Side-chain replacements in an antibody Fv against an enterococcal FIVAR protein

The surface covered by the binder was a stretch of helix and adjoining loop on a FIVAR domain-containing protein from Enterococcus, where aliphatic side chains lay among lysines, glutamines and acidic residues. The binder was an antibody Fv, and residues are numbered sequentially along each chain.

Target sequence: VKQLVKVPTKEVDKTNLLKIIKENEKHQEKDYTASSGKAYSEALKQAQTVADQTTATQAEVDQAEAKLRSAVKQLVKVPTKEVDKTNLLKIIKENEKH

Starting Fv: VH: EVQLVQSGAEVKKPGASVKVSCKASGYNFKYKSIYWVRQAPGQGLEWIGEIFPVLVDTNFNEKFKSRATLTVDTSTSTAYLELSSLRSEDTAVYYCARGGYNIYWGQGTLVTVSS VL: DIQMTQSPSSLSASVGDRVTITCKASQNVGDELAWFQQKPGKAPKGLIRSASTLQSGVPSRFSGSGSGTDFTLTISSLQPEDFATYYCQQQYNRPLTFGQGTKVEIK

The predicted pose of the binder on its target:
Amino acid sequence: VKQLVKVPTKEVDKTNLLKIIKENEKHQEKDYTASSGKAYSEALKQAQTVADQTTATQAEVDQAEAKLRSAVKQLVKVPTKEVDKTNLLKIIKENEKH
Amino acid sequence: EVQLVQSGAEVKKPGASVKVSCKASGYNFKYKSIYWVRQAPGQGLEWIGEIFPVLVDTNFNEKFKSRATLTVDTSTSTAYLELSSLRSEDTAVYYCARGGYNIYWGQGTLVTVSS
Amino acid sequence: DIQMTQSPSSLSASVGDRVTITCKASQNVGDELAWFQQKPGKAPKGLIRSASTLQSGVPSRFSGSGSGTDFTLTISSLQPEDFATYYCQQQYNRPLTFGQGTKVEIK
């Protein structure tokens, strides 16, 4: 019985992982809530580590991409931290009555 | 500290080519885009194109696409712009800039094209 | 290509003035809008990214607002070091395009 030649498996494809890293290069952890910013930074670090590994499997690459994509989706910006001077002046004035 | 240090000024004749280098330091060169921008004397800023080093993924302003080549050498953390078939209107300061959450600019490279 | 139009092209102002510069995109760019400052003979310097996010080391007197097609850079109290040319740039679509610049001069 003639054995069929097995089709070679594709080399590990990191293109989508690298594209999501590129698309999100504008984000800083400090611009986001502690939990969402930290999750993003950890996912990004893992993504770059997996991208650098010549031994990474396709499953590891795909998992790192999915994790980073999810972390990006879940980013929550902190509000602008400008102090409302009107409210501050009210607080100061109220404290002066004591 | 992020730094982009560009090659020195160039004087070229029309029809020649120029290659400007941009050596990056202070960050992971592979994972941040490098933009190229020029500014003719007394004029505004004009985007030439970009490269994402690890992918060698490029985009060009159509105006420059036929004459511009963007390359990188990741072992030296250096990006290159080559512009061919130079004309007098290509006289400008050429900048590299790193994208990302903060944008950092090289010091600029004056390219003068004259007969 | 997305065209970016700044207003005004130039203005004269005094130290302490509130300065407002506008930038209008020819089509919706979401919040993908950056602002740069350039002094004569110097490279541009990043001020604001994503319409309103200050870059590291940029003084809090600078602020950006807007989304879609209409964007504003505000300097709340102009300082001597703020006399420069200011550029907006859309980063939504390639090619990336700059406004023509707004020169802020000493009155």

All structures, and every judgment of whether a replacement strengthened, weakened or preserved binding, were computed rather than measured.

In the starting model, heavy-chain CDR-H1 reached target Glu25, Gln48 and Asp52, while CDR-H2 covered the helical residues Leu18, Lys19 and Lys22. CDR-H3 and the light chain met the target loop around Lys26.

The first trial, light-chain Gln55Tyr in CDR-L2, ranked better than the start. Neither side chain kept a steady hold on the target, but light-chain Arg49 gained a hydrogen bond to target Gln28, so the benefit may have been indirect. This variant became the parent sequence, the running best on which further replacements were made.

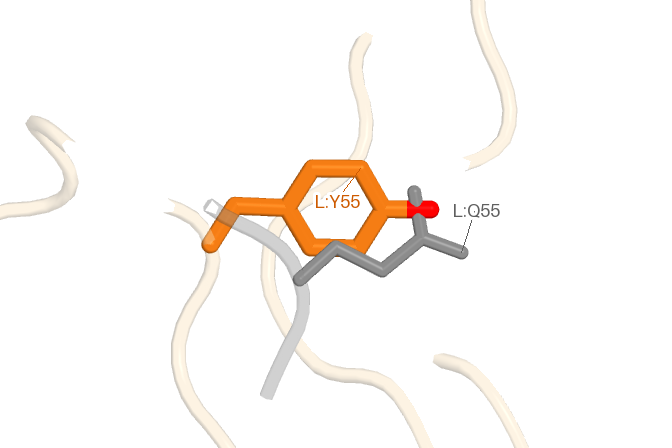
Light-chain Gln55Tyr, with the old side chain gray and the new one orange; target residues, blue in other close-ups, are too distant to be drawn. In every panel, a dashed line is a polar contact in that particular model; only those that persist from model to model count as bonds in the text.

Heavy-chain Phe52Leu, in CDR-H2, was predicted to bind far worse. The phenylalanine had rested against target Ile21 and Lys22, and with leucine the Fv could not be placed reliably. A broad, flat ring may cover the isoleucine and the lysine's hydrocarbon stem in a way that a smaller, branched side chain cannot.

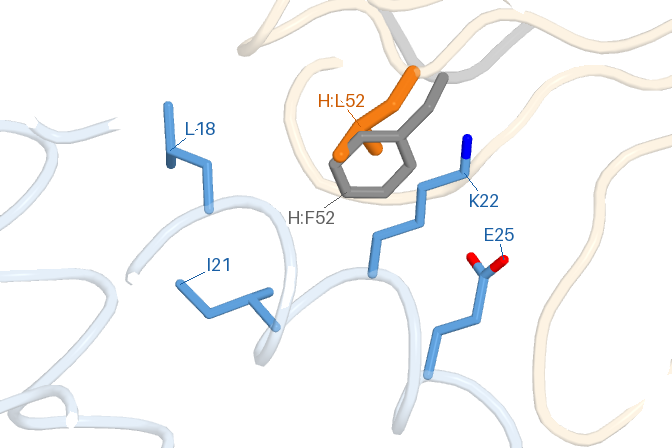
Heavy-chain Phe52Leu with target Leu18, Ile21, Lys22 and Glu25.

The next trial combined heavy-chain Tyr31Asn with light-chain Asp31Tyr and Ser52Asp, and ranked far worse. In the parent sequence, the CDR-H1 tyrosine lay against target Ile21, Gln48, Ala51 and Asp52, hydrogen bonding to the last. The CDR-L1 aspartate paired with target Lys77, and the CDR-L2 serine grazed target Thr80. The variant had no dependable binding mode. Loss of the well-embedded tyrosine was a plausible cause, although it was not tested alone.

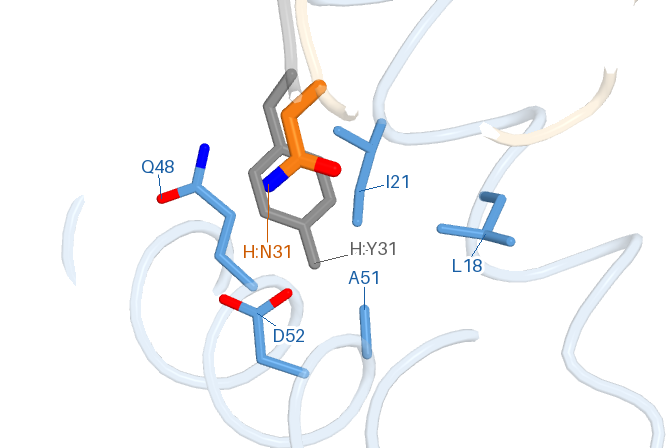
Heavy-chain Tyr31Asn with target Leu18, Ile21, Gln48, Ala51 and Asp52.

Light-chain Asp31Met was predicted to be tolerated, with about the same ranking. The salt bridge to target Lys77 disappeared and methionine found no lasting partner, suggesting that this ion pair contributed little, as is common when water competes for the charges. The parent sequence stayed unchanged.

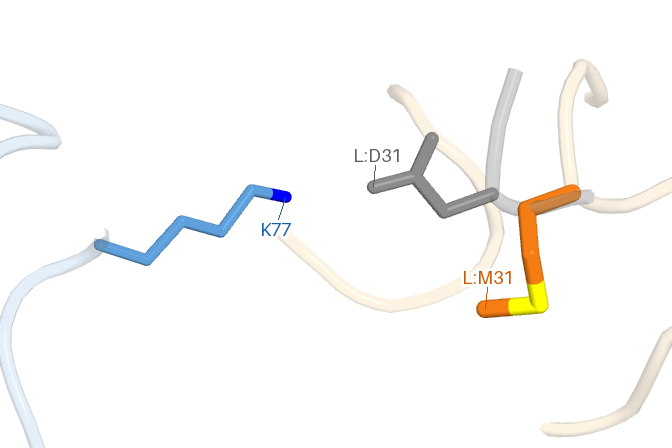
Light-chain Asp31Met beside target Lys77.

With heavy-chain Lys30Glu in CDR-H1, the Fv was expected to be a much weaker binder. The lysine had formed a salt bridge with target Asp52, and glutamate put a negative charge beside that same carboxylate, probably turning attraction into repulsion. Target Gln28 also exchanged its hydrogen bond with light-chain Arg49 for one with heavy-chain Tyr101.

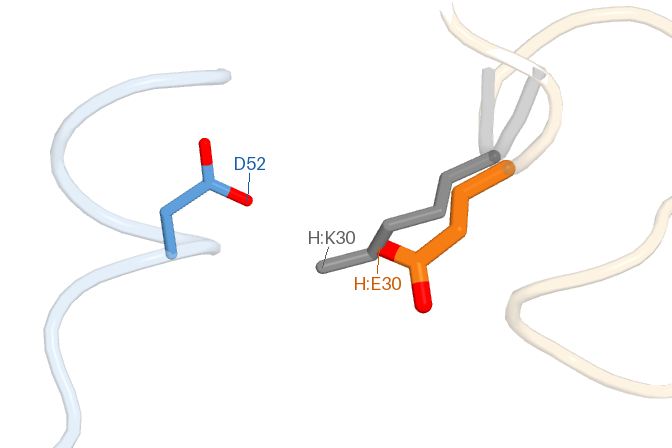
Heavy-chain Lys30Glu beside target Asp52.

Two residues along, heavy-chain Lys32Leu was predicted to improve binding. Lysine had only brushed target Glu25, whereas leucine packed against it. A lysine near a glutamate need not form a salt bridge, and here a close nonpolar fit seemed more useful than the opposite charge. The leucine was carried forward.

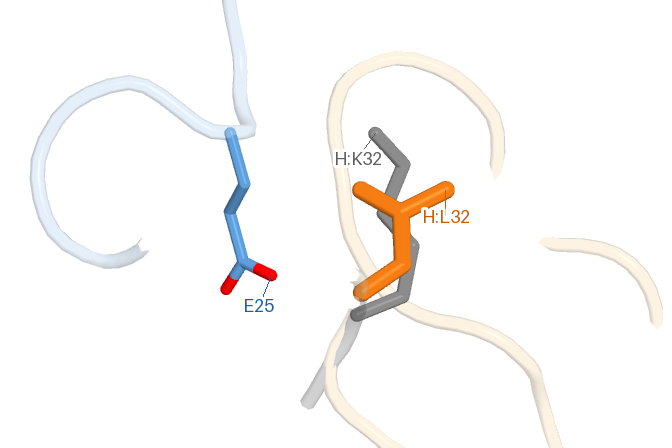
Heavy-chain Lys32Leu beside target Glu25.

Together, heavy-chain Tyr35Arg, Phe52Ile and Val54Pro were predicted to be severely damaging. Tyr35 in CDR-H1 had made only glancing contact with target Glu25, while in CDR-H2 the phenylalanine covered target Ile21 and Lys22 and the valine met target Leu18. No trustworthy complex emerged. Losing the ring fitted the earlier leucine result, but the added charge or proline's constraint on the backbone could also have contributed.

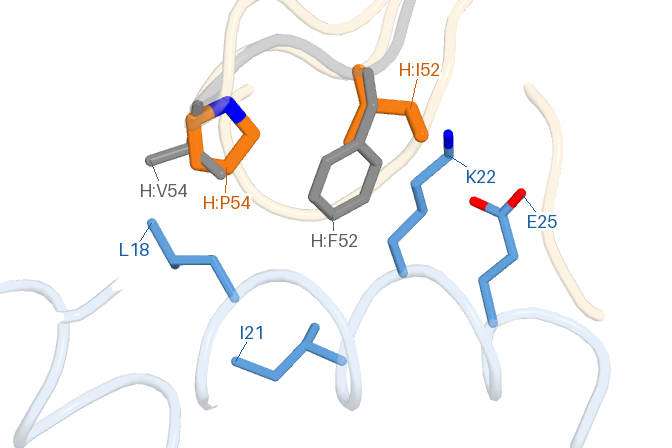
Heavy-chain Phe52Ile and Val54Pro, with the variant laid onto the earlier design's pose, near target Leu18, Ile21, Lys22 and Glu25.

Light-chain Thr53Ile, in CDR-L2, ranked level with the parent sequence and was not kept. A marginal contact with target Thr80 gave way to an equally marginal one with target Asp31, apparently leaving the more hydrophobic side chain little to bury.

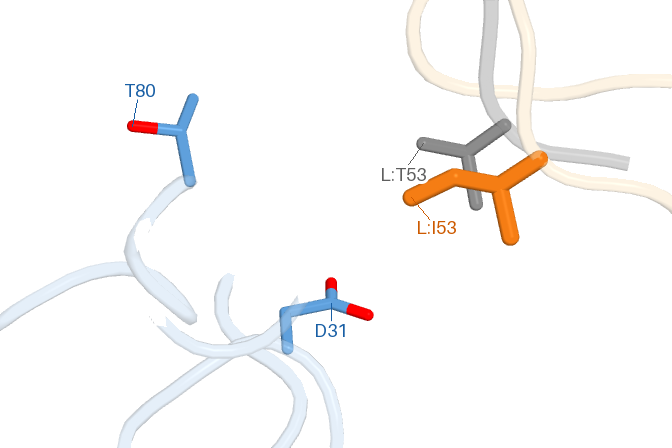
Light-chain Thr53Ile with target Asp31 and Thr80.

In CDR-H3, heavy-chain Tyr101Asp was predicted to impair binding greatly. The tyrosine had lain along target Lys26, His27 and Gln28, with a main-chain hydrogen bond to the backbone of Glu25. Aspartate engaged only Gln28, through packing and a backbone hydrogen bond, and heavy-chain Leu32 lost its contact with target Glu25. Either the missing ring or the new charge could have unsettled this region.

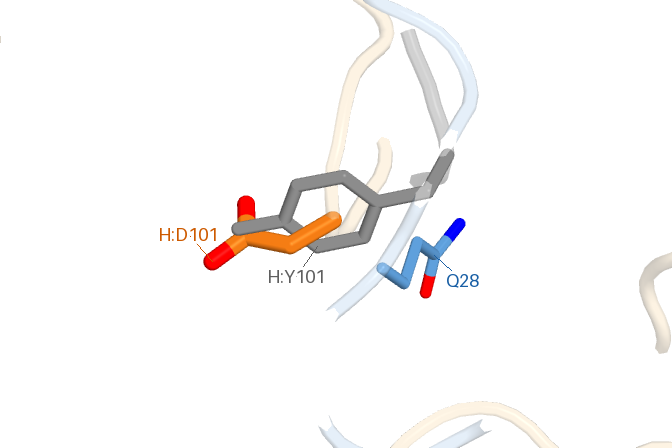
Heavy-chain Tyr101Asp beside target Gln28, with the old binder laid onto the new pose.

The framework replacement light-chain Arg49Asn ranked worse. Arginine had supplied a hydrogen bond to target Gln28 and a salt bridge to target Asp31, and the shorter, neutral asparagine made neither. New contacts, from heavy-chain Tyr101 to target Asp31 and from light-chain Gln91 to target Lys26, apparently did not compensate.

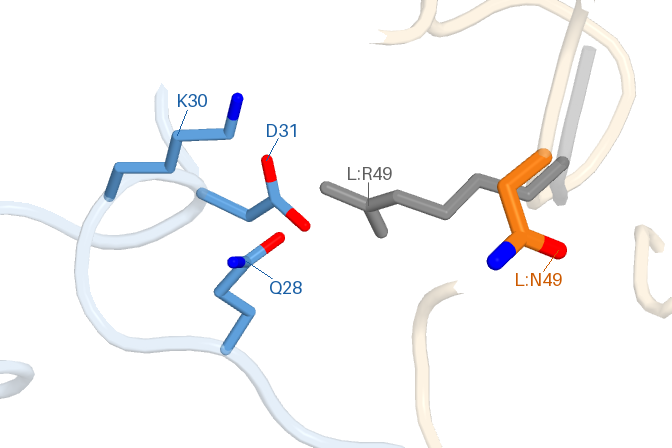
Light-chain Arg49Asn with target Gln28, Lys30 and Asp31.

Heavy-chain Leu55Gln, in CDR-H2, was expected to give a far weaker binder. Leucine had spanned target Leu18 and Lys19, while glutamine kept only Leu18. A polar amide was probably a poor match for a patch formed by a leucine and the aliphatic part of a lysine.

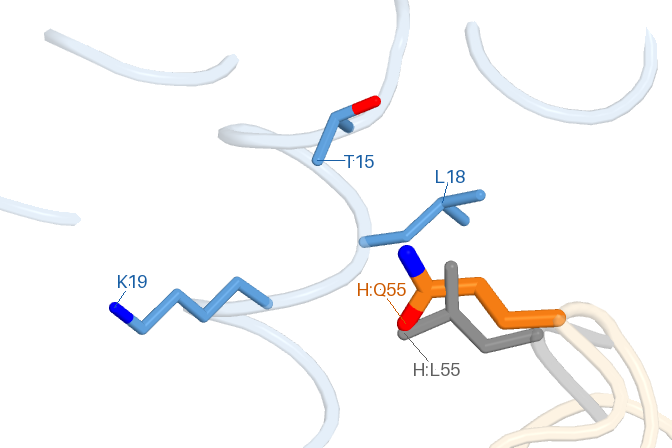
Heavy-chain Leu55Gln with target Thr15, Leu18 and Lys19.

Heavy-chain Asn28Asp, in CDR-H1, was predicted to bind much worse. The asparagine had hydrogen bonded to target Gln48, whereas the similarly shaped aspartate brought negative charge close to target Asp52. The links from light-chain Asp31 to target Lys77 and from light-chain Arg49 to target Gln28 were lost too. As at heavy-chain position 30, repulsion from Asp52 was a likely explanation.

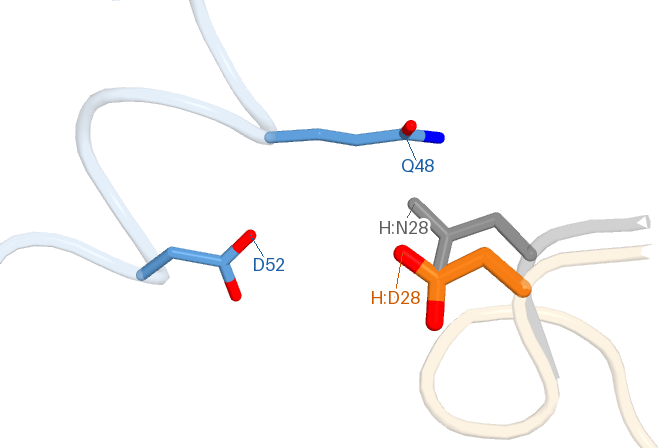
Heavy-chain Asn28Asp with target Gln48 and Asp52.

The trial of heavy-chain Asp57Gly, in CDR-H2, ranked worse. Glycine gave up both packing and a salt bridge with target Lys22. That lysine paired with heavy-chain Glu50 instead, but also lay near the positive charge of light-chain Arg94, which may have made the new arrangement less favorable.

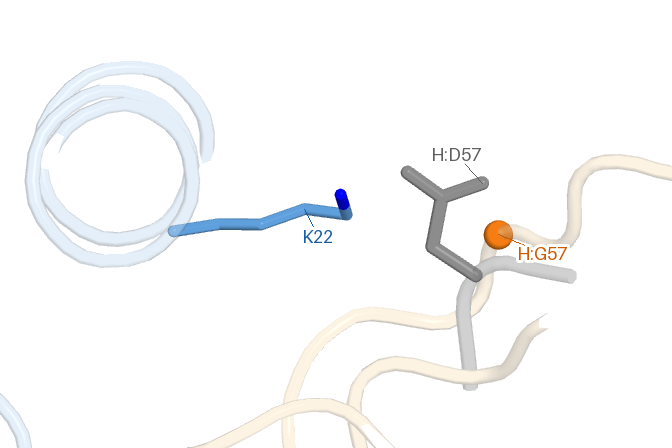
Heavy-chain Asp57Gly beside target Lys22.

Heavy-chain Val56Gly and Tyr101Ala, made together with light-chain Ser52Glu, were predicted to be advantageous. Heavy-chain position 56 in CDR-H2 had no persistent target contact before or after, and light-chain position 52 still only skimmed target Thr80. Alanine gave up the ring's contacts with target Lys26 and His27, but kept the packing on Gln28 and the main-chain bond to Glu25. Heavy-chain Gly100 also gained a backbone hydrogen bond to that glutamate. The ring was thus dispensable in this combination, which suggested that the earlier aspartate had suffered from its charge or altered backbone contacts. No single replacement could be credited, and all three entered the parent sequence.

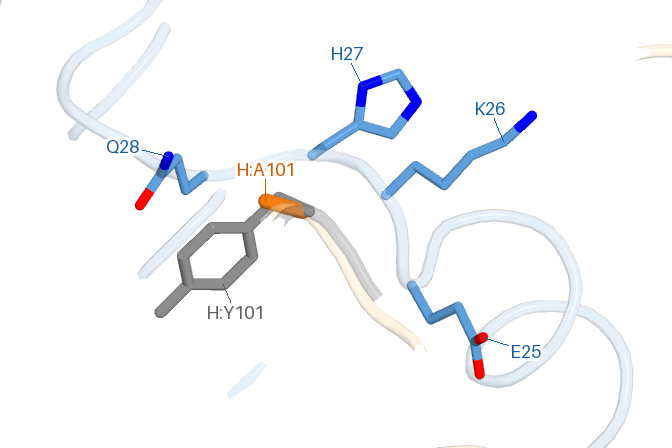
Heavy-chain Tyr101Ala with target Glu25, Lys26, His27 and Gln28.

A set of heavy-chain replacements, Val54Ile, Leu55Ala and Gly99Ala, ranked far worse. Positions 54 and 55 still met target Leu18, and position 99 in CDR-H3 remained at the fringe of target Glu25, but Ala55 no longer reached target Lys19. Heavy-chain Tyr31 also lost its packing against target Ile21, Ala51 and Asp52. The missing Lys19 contact echoed the glutamine trial, though the three effects could not be separated.

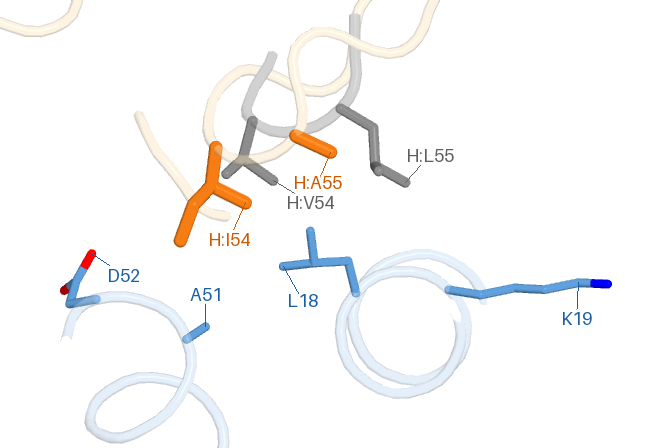
Heavy-chain Val54Ile and Leu55Ala with target Leu18, Lys19, Ala51 and Asp52.

Heavy-chain Gly100Arg, in CDR-H3, was predicted to impair binding. Arginine lay against target Glu25 and Lys26, but the glycine's backbone hydrogen bond to Glu25 was gone, as were the contacts of heavy-chain Ala101 with target Glu25 and Gln28. Heavy-chain Glu50 also ended up near the like charge of Glu25. The bulky side chain probably prevented the loop's main chain from approaching closely.

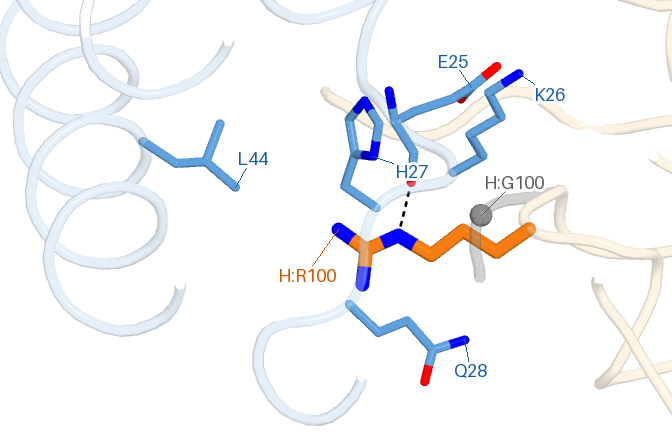
Heavy-chain Gly100Arg with target Glu25, Lys26, His27, Gln28 and Leu44, with the old binder laid onto the new pose.

Heavy-chain Gly56Arg was predicted to bind about as well as the parent sequence and was not adopted. Neither residue engaged the target steadily, consistent with a permissive spot in CDR-H2. A new hydrogen bond from heavy-chain Asn102 to target Gln28 brought no evident advantage.

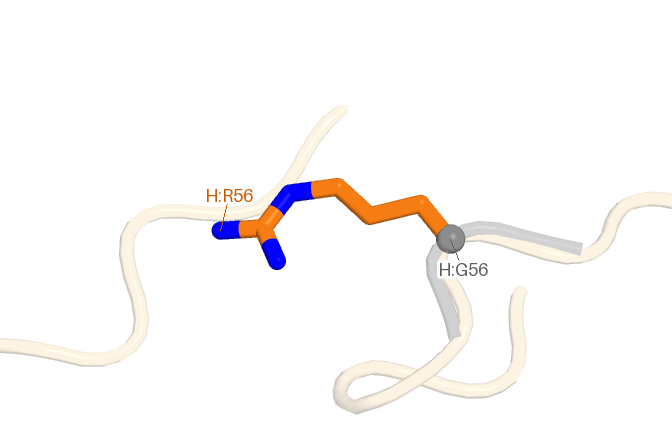
Heavy-chain Gly56Arg, with no target residue near enough to be drawn.

Heavy-chain Phe52Met was predicted to be highly damaging. Methionine stayed against target Lys22 but lost Ile21, while heavy-chain Asn102 gained a hydrogen bond to target Gln28. Taken with the leucine trial, this suggested that hydrophobicity alone was insufficient and that the ring's size and shape mattered.

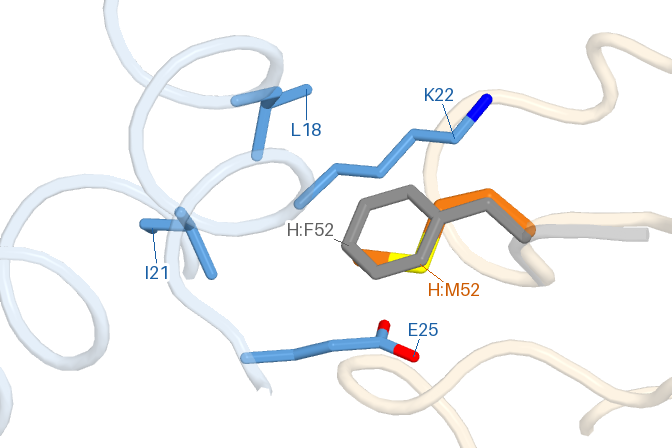
Heavy-chain Phe52Met with target Leu18, Ile21, Lys22 and Glu25.

The best design overall carried heavy-chain Lys32Leu, Val56Gly and Tyr101Ala with light-chain Ser52Glu and Gln55Tyr. It ranked far better than the start, and its interface was predicted with confidence.

Final Fv: VH: EVQLVQSGAEVKKPGASVKVSCKASGYNFKYLSIYWVRQAPGQGLEWIGEIFPVLGDTNFNEKFKSRATLTVDTSTSTAYLELSSLRSEDTAVYYCARGGANIYWGQGTLVTVSS VL: DIQMTQSPSSLSASVGDRVTITCKASQNVGDELAWFQQKPGKAPKGLIRSAETLYSGVPSRFSGSGSGTDFTLTISSLQPEDFATYYCQQQYNRPLTFGQGTKVEIK

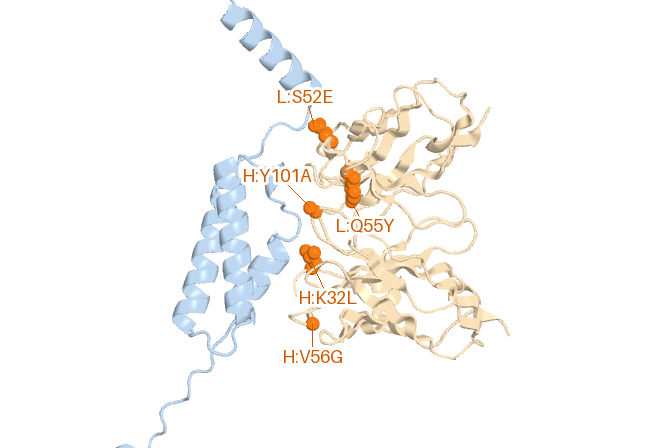
The whole final complex, with the target pale blue, the binder pale orange and the side chains that differ from the start as orange spheres.

Against this target, the predictions favored an interface carried mainly by the heavy chain. The helical patch of target Leu18, Lys19, Ile21 and Lys22 was best served by an aromatic ring at heavy-chain position 52, leucine at 55 and an acid at 57 to pair with Lys22. Heavy-chain Tyr31 and Val54 completed the packing, although neither was varied alone. Near target Asp52, the preference was for a positive residue at heavy-chain position 30 and a neutral amide at 28.

Around target Glu25, the models favored close fit and hydrogen bonds, with leucine at heavy-chain position 32 beside the unvaried Ser33, glycine at 100, and a residue at 101 that preserved the backbone bond, for which alanine sufficed. In the light chain they favored Arg49, within reach of target Asp31, and tyrosine at 55. Light-chain positions 31 and 53 and heavy-chain position 56 accepted the single replacements tried. The changes to avoid were acids at heavy-chain positions 28, 30 and 101, non-aromatic substitutes at 52, polar or probably shortened side chains at 55, and bulk at 100.